User: How can a nanobody grip a patch where charged and polar side chains crowd around a few hydrophobic ones? The site is a stretch of helix and loop on the putative HNH nuclease YajD.

Target sequence, possibly one domain of the protein: MNNETLNWLMKLIREDKLIYFYKGAKWRRLRIQALERDNYECQRCKQLGKYSPAKNVHHKIEVKHRPDLALDLNNTESVCIRCHNKEHDRYQGKNRFKRKPFQNFNPEERW

Starting nanobody: QVQLQESGGGLVQTGGSLRLSCKASGRTSSIKVMAWSRQAPGKQREFVASIYVEYGSTYYSGSVKGRFTVSRDNAKETVYLQMNDLKPEDSAVYYCAARTQPGRVDRLSNYDYWGRGTQVTVSS

Backbone model:
């Protein structure tokens, strides 16, 4: 990732605007490459000897933590809806008035 | 509207090599994946290898991984299968296939177009 792109992404993180990263063409192309690499199969389910269609692509290390790896194909993993929900920690976050932005645990996603 | 023509089959000794070609013609811009399958006498047709058109990602069956290489020449609309270290169990009719939708590549029922096949025979 070049310095111009990294500076742009770091600005998006500071401004809580990561949605523009996920809407961008660079992420969309990387997402397709990850799905192709993974044969459109959930990698978590595959490790358990099961098949499930991939619906999302996750960063292994979150973009906020390692923005320099946000466009690194090796920092991606294809997952199904069920594994996406587990990674999102949705089953534990019952905090009605203290909802965190899901971007801290964000799968790749298009809103 | 897509036609596929295989070539390059033949007789080869164990340990030898062959290169298969598959030329696509017609409405080739709709193709998302090209693949090779094979069928030996008395066996079901099985997936061998595939290549995605857009980014060139490849996928191989376990039985051929490390010995076979799939590649594509976009300008010629042609897919190749380089087969090295051939074994008698590789003897089969090899079929080229293409599909217009992305997705899991090792399910043969998802391929829209099929070639007529080319015979590969590996002698002991």
């Amino acid at each position: 990732m070049n310095n111009e792109t990294l500076n742009w992404l770091m600005k998006l993180i500071r401004e809580d605007k990561l949605i523009y990263f996920y809407k961008g063409a660079k992420w969309r192309r990387l997402r397709i490459q990850a799905l192709e690499r993974d044969n459109y199969e959930c990698q978590r389910c595959k490790q358990l000897g099961k098949y499930s269609p991939a619906k999302n692509v996750h960063h292994k290390i979150e973009v906020k933590h390692r923005p320099d790896l946000a466009l690194d194909l090796n920092n991606t993993e294809s997952v199904c809806i069920r594994c996406h929900n587990k990674e999102h920690d949705r089953y534990q976050g019952k905090n009605r008035f203290k909802r965190k932005p899901f971007q801290n645990f964000n799968p790749e996603e298009r809103w | 509207q897509v036609q596929l023509q295989e070539s390059g089959g033949g007789l080869v000794q164990t340990g030898g090599s062959l290169r298969l070609s598959c030329k696509a013609s017609g409405r080739t811009s709709s193709i998302k994946v090209m693949a090779w399958s094979r069928q030996a006498p008395g066996k079901q047709r099985e997936f061998v290898a595939s290549i995605y058109v857009e980014y060139g990602s490849t996928y191989y069956s376990g039985s051929v991984k490390g010995r076979f290489t799939v590649s594509r020449d976009n300008a010629k609309e042609t897919v190749y299968l380089q087969m090295n270290d051939l074994k008698p169990e590789d003897s089969a009719v090899y079929y080229c296939a293409a599909r217009t939708q992305p997705g899991r590549v090792d399910r043969l029922s998802n391929y829209d177009y099929w070639g007529r096949g080319t015979q590969v025979t590996v002698s002991s």

Model: Polar groups that lose their water need new partners, while hydrophobic surfaces need a close fit. Here the target presents helical Arg29, Ile32, Gln33, Glu36 and Arg37, and loop residues Asn39, Tyr40, Glu41 and Tyr51. The nanobody meets them with CDR2 and CDR3, numbered sequentially along the chain rather than by an antibody scheme. All structures and outcomes here are computed, and experiments might show otherwise.

User: In the binder's CDR2, Ser57 touches and hydrogen-bonds to the target's Glu36. What does Ser57→Tyr do?

Model: It is predicted to be strongly deleterious, and no reliable pose emerges. The ring is probably too large to sit where the small hydroxyl reaches Glu36. The starting design remains the current lead.

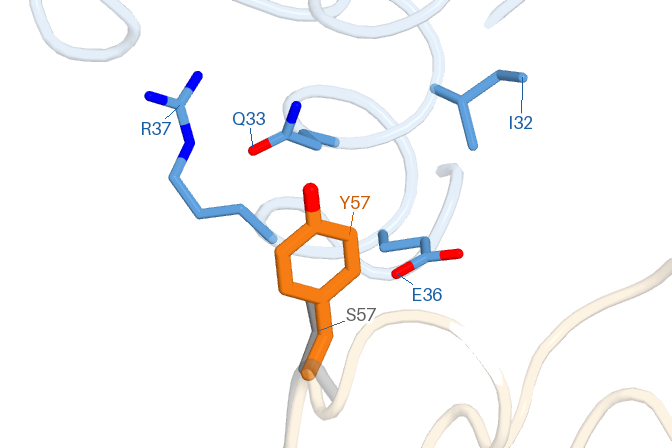
Ser57→Tyr overlaid on the earlier pose near Gln33, Glu36 and Arg37, with the old side chain gray, the new one orange and target residues blue. Here and below, any dashes link polar atoms that lie close in one sampled model; the description keeps to bonds found in a majority of the models.

User: Binder Arg104, in CDR3, forms a salt bridge with the target's Glu41 and rests against its Tyr51. What about Arg104→Leu together with Ser57→Leu?

Model: Predicted binding is far weaker, with no dependable placement of the nanobody. Leucine can supply neither the salt bridge nor the hydrogen bond to Glu36, but either loss could be responsible.

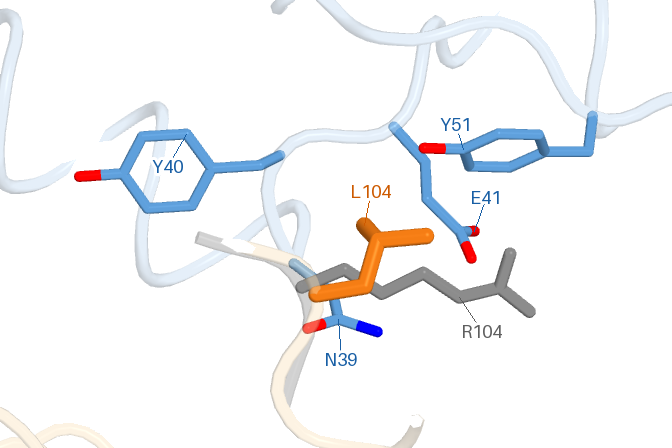
Arg104→Leu overlaid on the earlier pose near target Glu41 and Tyr51.

User: Tyr59, in CDR2, lies against the target's Asn39. How does Tyr59→His fare?

Model: The modelled interface improves, and this candidate becomes the current lead. His59 keeps the Asn39 contact and hydrogen-bonds to the backbone of Glu36, probably because its shorter ring puts a donor in the right place. Binder Tyr52 also gains a hydrogen bond to Asn39, and binder Tyr55 a backbone hydrogen bond with Glu36.

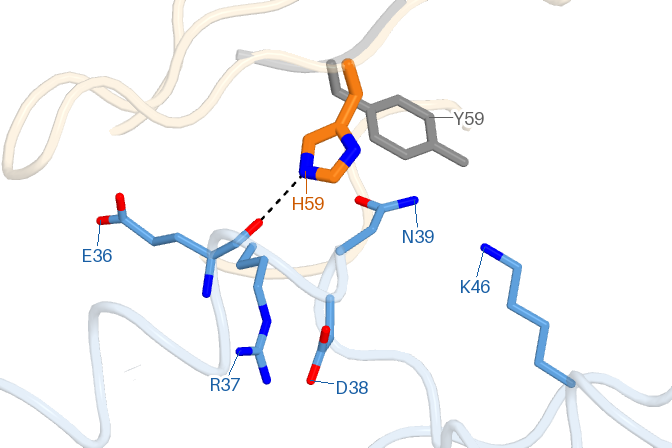
Tyr59→His beside target Glu36, Arg37 and Asn39.

User: Besides that bond, Tyr52 of CDR2 packs against target Glu36 and Tyr40. What happens with Tyr52→Met?

Model: This candidate is predicted to bind much more weakly, and its pose is uncertain. A flexible chain likely cannot replace the broad, rigid face of an aromatic ring.

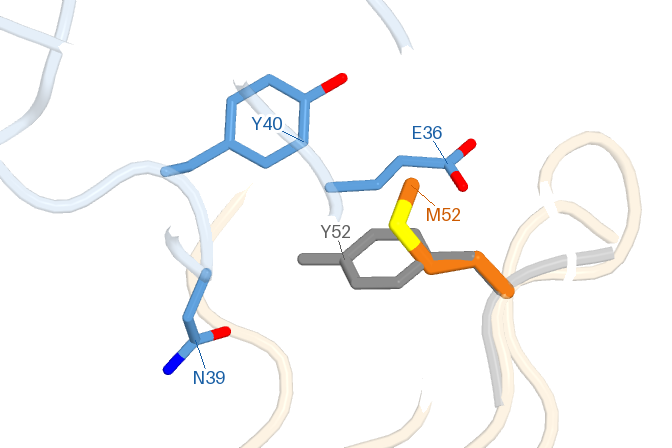
Tyr52→Met overlaid on the earlier pose near target Glu36, Asn39 and Tyr40.

User: Binder Glu54, also in CDR2, sits close to the like charge of target Glu36. And Glu54→Ser?

Model: The substitution is predicted to be beneficial and joins His59 in the current lead. Ser54 hydrogen-bonds to Glu36, so a likely repulsion gives way to an attraction. That seems to outweigh Tyr55 losing its packing and backbone bond with Glu36.

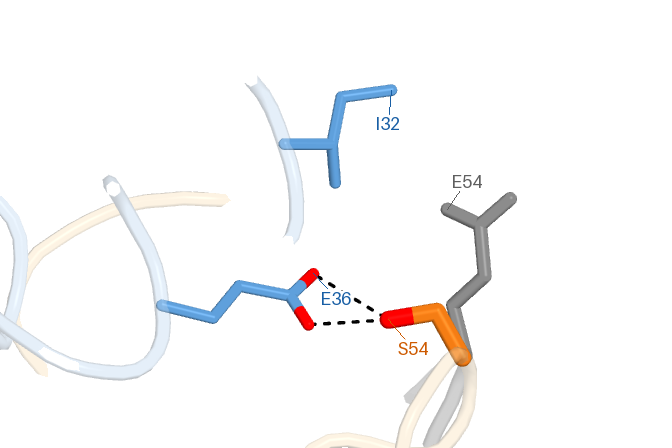
Glu54→Ser beside target Ile32 and Glu36.

User: His59 meets Asn39 and the Glu36 backbone, while CDR3's Pro102 leans on target Tyr40. Suppose His59→Tyr comes with Pro102→Leu?

Model: The modelled interface deteriorates sharply. Tyr59 still touches Asn39 and Leu102 still touches Tyr40, but position 59's bond to the Glu36 backbone disappears, even as Ser57 gains a hydrogen bond to Glu36. Losing proline's rigidity may also matter, though this pair cannot separate the effects.

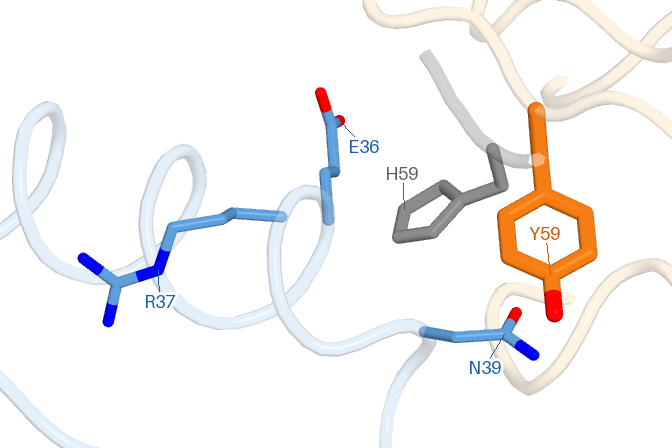
His59→Tyr beside target Glu36, Arg37 and Asn39.

User: Tyr55 of CDR2 now covers Ile32 and Gln33 on the target helix. What does Tyr55→Gln give?

Model: Much weaker predicted binding, without a trustworthy pose. A narrow, polar side chain is presumably a poor cover for hydrophobic Ile32.

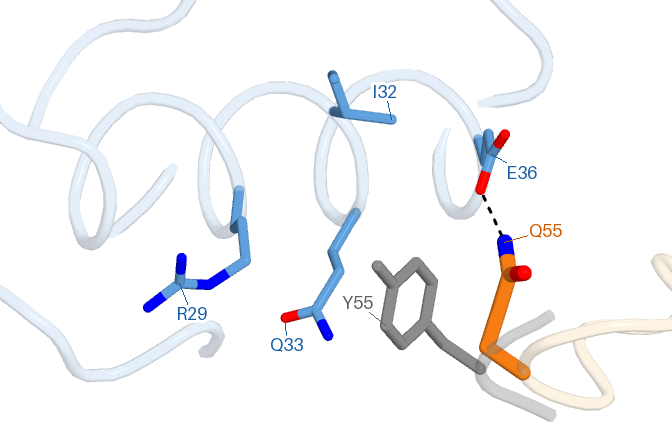
Tyr55→Gln near target Arg29, Ile32, Gln33 and Glu36.

User: Asp106, in CDR3, only grazes target Asn39 in the current lead. Does reversing its charge with Asp106→Arg matter?

Model: It is predicted to be neutral, so the current lead stands. Arg106 finds no stable partner, and neighboring Val105 trades its backbone hydrogen bond to Asn39 for packing. This side chain appears to contribute little.

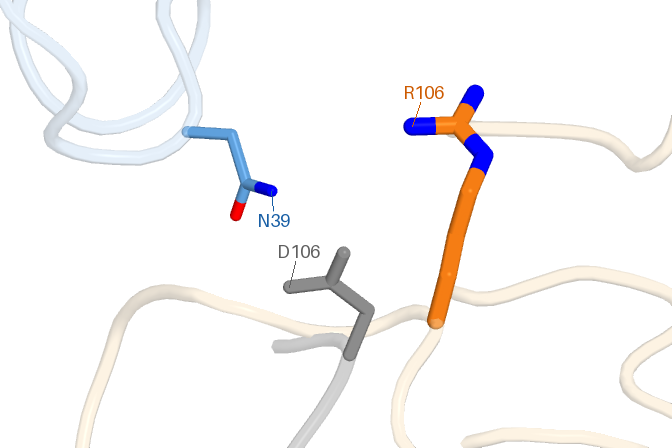
Asp106→Arg near target Asn39.

User: Gly103, in the same loop, just brushes target Asn39 and Tyr40. What about Gly103→Ile?

Model: The candidate is predicted to bind more weakly. Ile103 makes only faint contact with Tyr40, although Tyr55 regains its backbone bond with Glu36. The contacts explain little, but the loop may need glycine's conformational freedom.

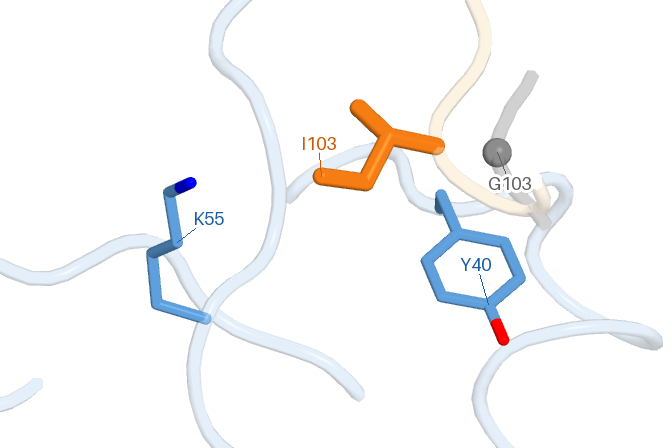
Gly103→Ile near target Tyr40 and Lys55.

User: Would Tyr55→Trp, a larger ring over Ile32 and Gln33, change things?

Model: Yes, predicted binding is weaker. Trp55 keeps both contacts and reaches Glu36, and Arg104 gains a hydrogen bond to Tyr51, but Pro102 comes away from Tyr40. Accommodating the larger ring may disturb the fit of CDR3.

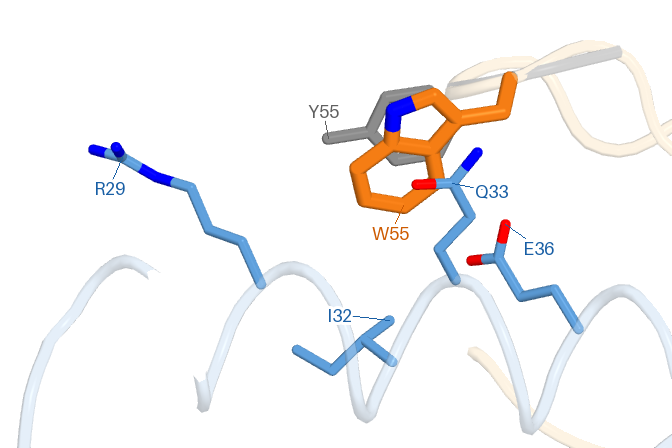
Tyr55→Trp near target Ile32, Gln33 and Glu36, with the old binder overlaid on the new pose.

User: Arg104 currently lies along target Asn39 and Tyr51 and pairs with Glu41. How does Arg104→Ser do?

Model: It is predicted to be deleterious. Ser104 retains only Asn39, and binder Asp106 now sits near the like charge of Glu41. Arginine's reach and positive charge probably both suit this acidic edge.

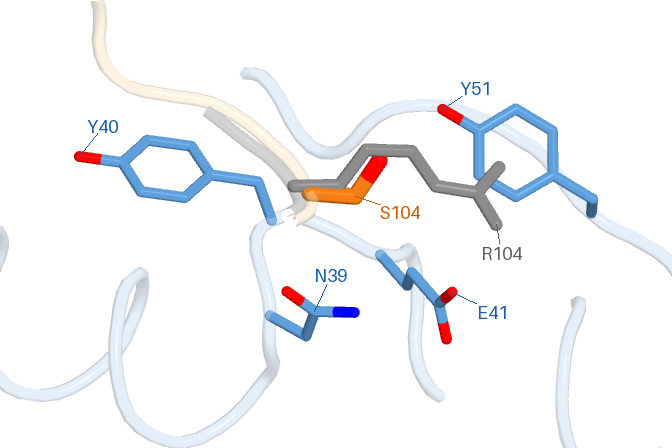
Arg104→Ser near target Asn39, Glu41 and Tyr51.

User: What if Gly103→Pro replaces the glycine that skims Asn39 and Tyr40?

Model: The modelled interface deteriorates. Pro103 hardly meets Tyr40 and adds nothing new, while its ring restricts the backbone, which fits a need for freedom here.

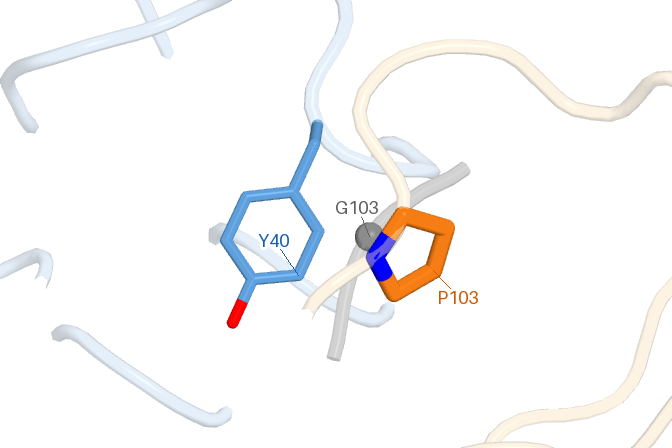
Gly103→Pro near target Tyr40.

User: And His59→Tyr alone, at the residue touching Asn39 and bonded to the Glu36 backbone?

Model: Predicted binding is weaker. Tyr59 keeps Asn39 but loses the hydrogen bond, and Asp106 ends up near Glu41, supporting the value of histidine's bond. The drop is smaller than when Pro102→Leu accompanies it, suggesting that the leucine carries its own cost.

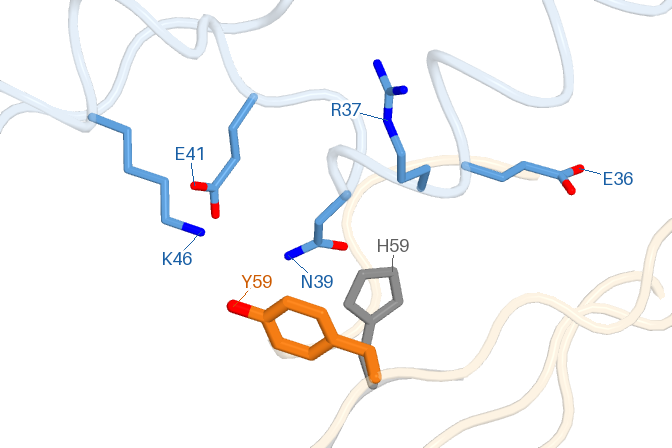
His59→Tyr near target Glu36, Asn39 and Glu41.

User: Tyr55→Leu puts an aliphatic side chain where the ring meets Ile32 and Gln33. What follows?

Model: This candidate is predicted to bind more weakly, though Leu55 touches both residues and Ser57 gains a hydrogen bond to Glu36. The contacts do not explain the loss. Tyrosine's flat shape may simply match the helix better than leucine, tryptophan or glutamine.

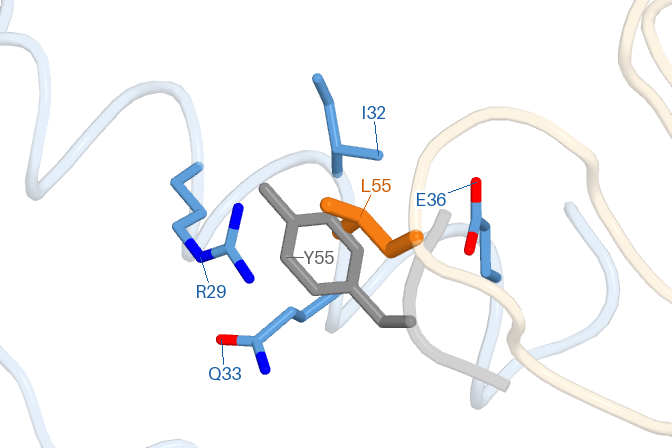
Tyr55→Leu near target Ile32, Gln33 and Glu36.

User: Tyr52 rests on Glu36 and Tyr40 in the current lead. What does Tyr52→Leu do?

Model: It is predicted to be strongly deleterious. The nanobody shifts: Leu52 and Pro102 meet Asn39, Tyr55 leaves Ile32 and Gln33 for Arg37, and Ser57 bonds to target Lys46. Ser54 also loses its bond to Glu36. As with methionine, removing the ring seems to unseat the whole interface.

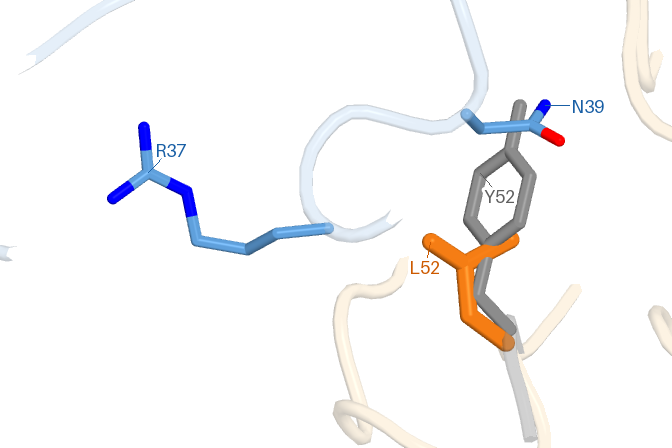
Tyr52→Leu near target Arg37 and Asn39, with the old binder overlaid on the new pose.

User: Consider Tyr52→Phe at that same contact, plus Ser57→Thr, where serine now touches Glu36 without a hydrogen bond.

Model: The pair is predicted to bind more tightly and is carried into the current lead. Phe52 preserves the packing on Glu36 and Tyr40, so the hydroxyl appears dispensable. Thr57 both touches and hydrogen-bonds to Glu36, perhaps because its methyl group helps orient its hydroxyl. Neither substitution can take the credit alone.

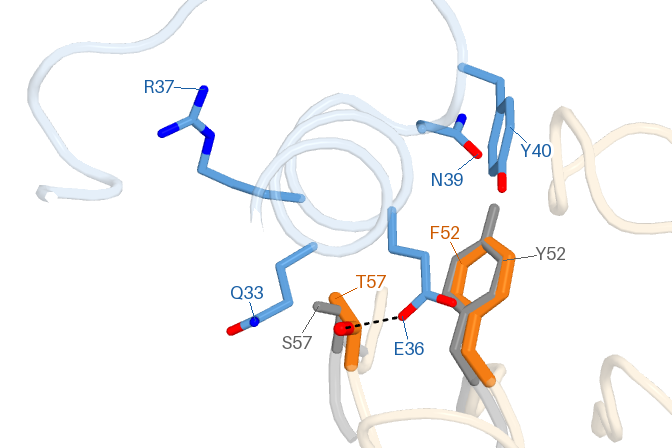
Tyr52→Phe and Ser57→Thr beside target Glu36, Asn39 and Tyr40.

User: Tyr55 still covers Ile32 and Gln33, while Arg104 now just rests on Tyr51. What about Tyr55→Lys with Arg104→Asn?

Model: The modelled interface deteriorates badly, leaving no credible pose. Lysine lacks the ring and asparagine lacks arginine's reach. Both positions are sensitive in other candidates, so either or both may be responsible.

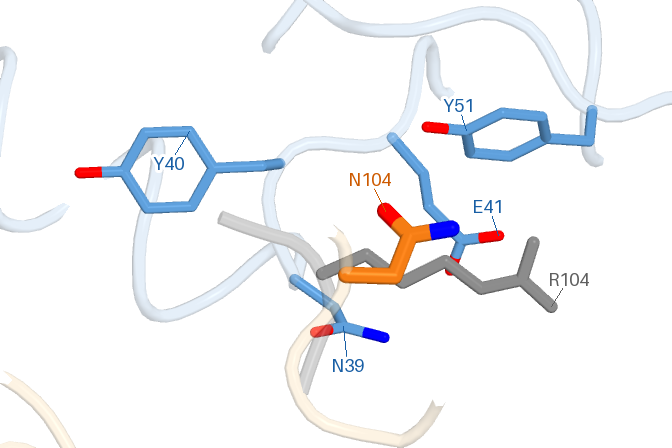
Arg104→Asn overlaid on the earlier pose near target Glu41 and Tyr51.

User: Asp106 hydrogen-bonds to Asn39 in this lead. How does Asp106→Gln compare?

Model: Predicted binding is essentially unchanged, and aspartate stays. Gln106 makes the same bond, and Arg104 picks up contact with Glu41. Charge at position 106 again seems unimportant.

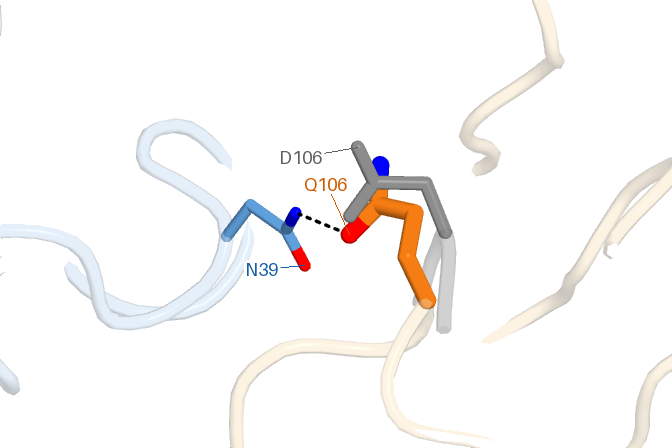
Asp106→Gln beside target Asn39.

User: Gly103 remains at the fringe of Asn39 and Tyr40. What comes of Gly103→Phe?

Model: It is predicted to be deleterious. Even this large ring only grazes the same residues. As with isoleucine and proline, the side chain gains no real packing and may cost the loop its preferred shape.

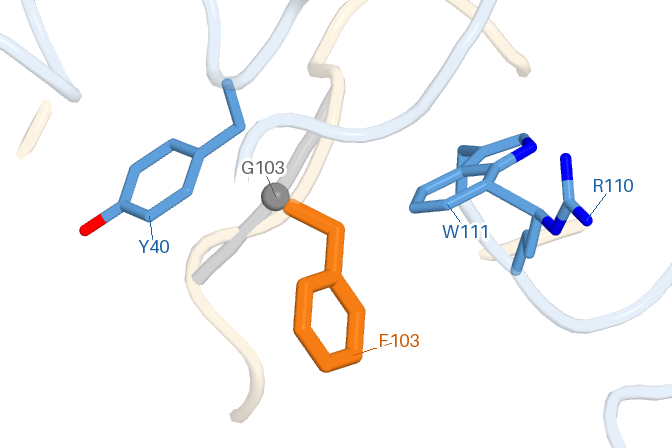
Gly103→Phe near target Tyr40, Arg110 and Trp111, with the old binder overlaid on the new pose.

User: Which design comes out best overall?

Model: The one combining Tyr52→Phe, Glu54→Ser, Ser57→Thr and Tyr59→His, all in CDR2. It is predicted to bind far more tightly than the starting nanobody, with a confidently modelled interface.

Final sequence: QVQLQESGGGLVQTGGSLRLSCKASGRTSSIKVMAWSRQAPGKQREFVASIFVSYGTTHYSGSVKGRFTVSRDNAKETVYLQMNDLKPEDSAVYYCAARTQPGRVDRLSNYDYWGRGTQVTVSS

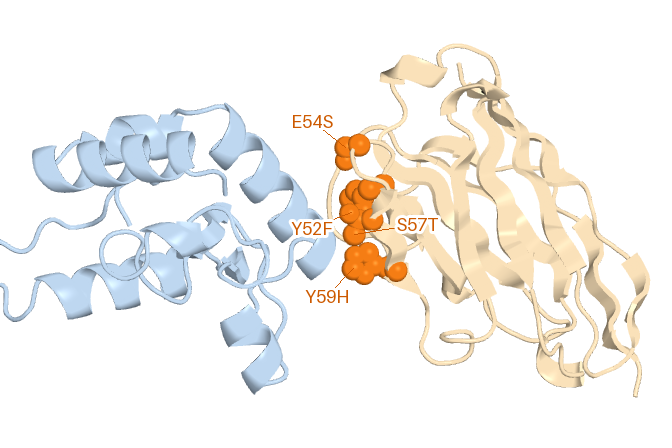
The final complex, with the target pale blue, the binder pale orange and side chains that differ from the start as orange spheres.

User: So what does this target want from a binder?

Model: The predictions favor surrounding target Glu36 with compact hydrogen-bond donors: serine at binder position 54, serine or threonine at 57, and histidine at 59 for its backbone. They also favor an aromatic ring at 52 against Glu36 and Tyr40, and tyrosine at 55 over Ile32 and Gln33.

In CDR3, they favor proline at 102 against Tyr40, glycine at 103, and arginine at 104, reaching Tyr51 near Glu41. Val105 bonds to Asn39 through its backbone, while 106 tolerates acidic, neutral or basic polar side chains.

They argue against a negative charge beside Glu36, bulk at 57, nonaromatic replacements at 52 or 55, an oversized ring at 55, shortening 104, and adding a side chain at 103.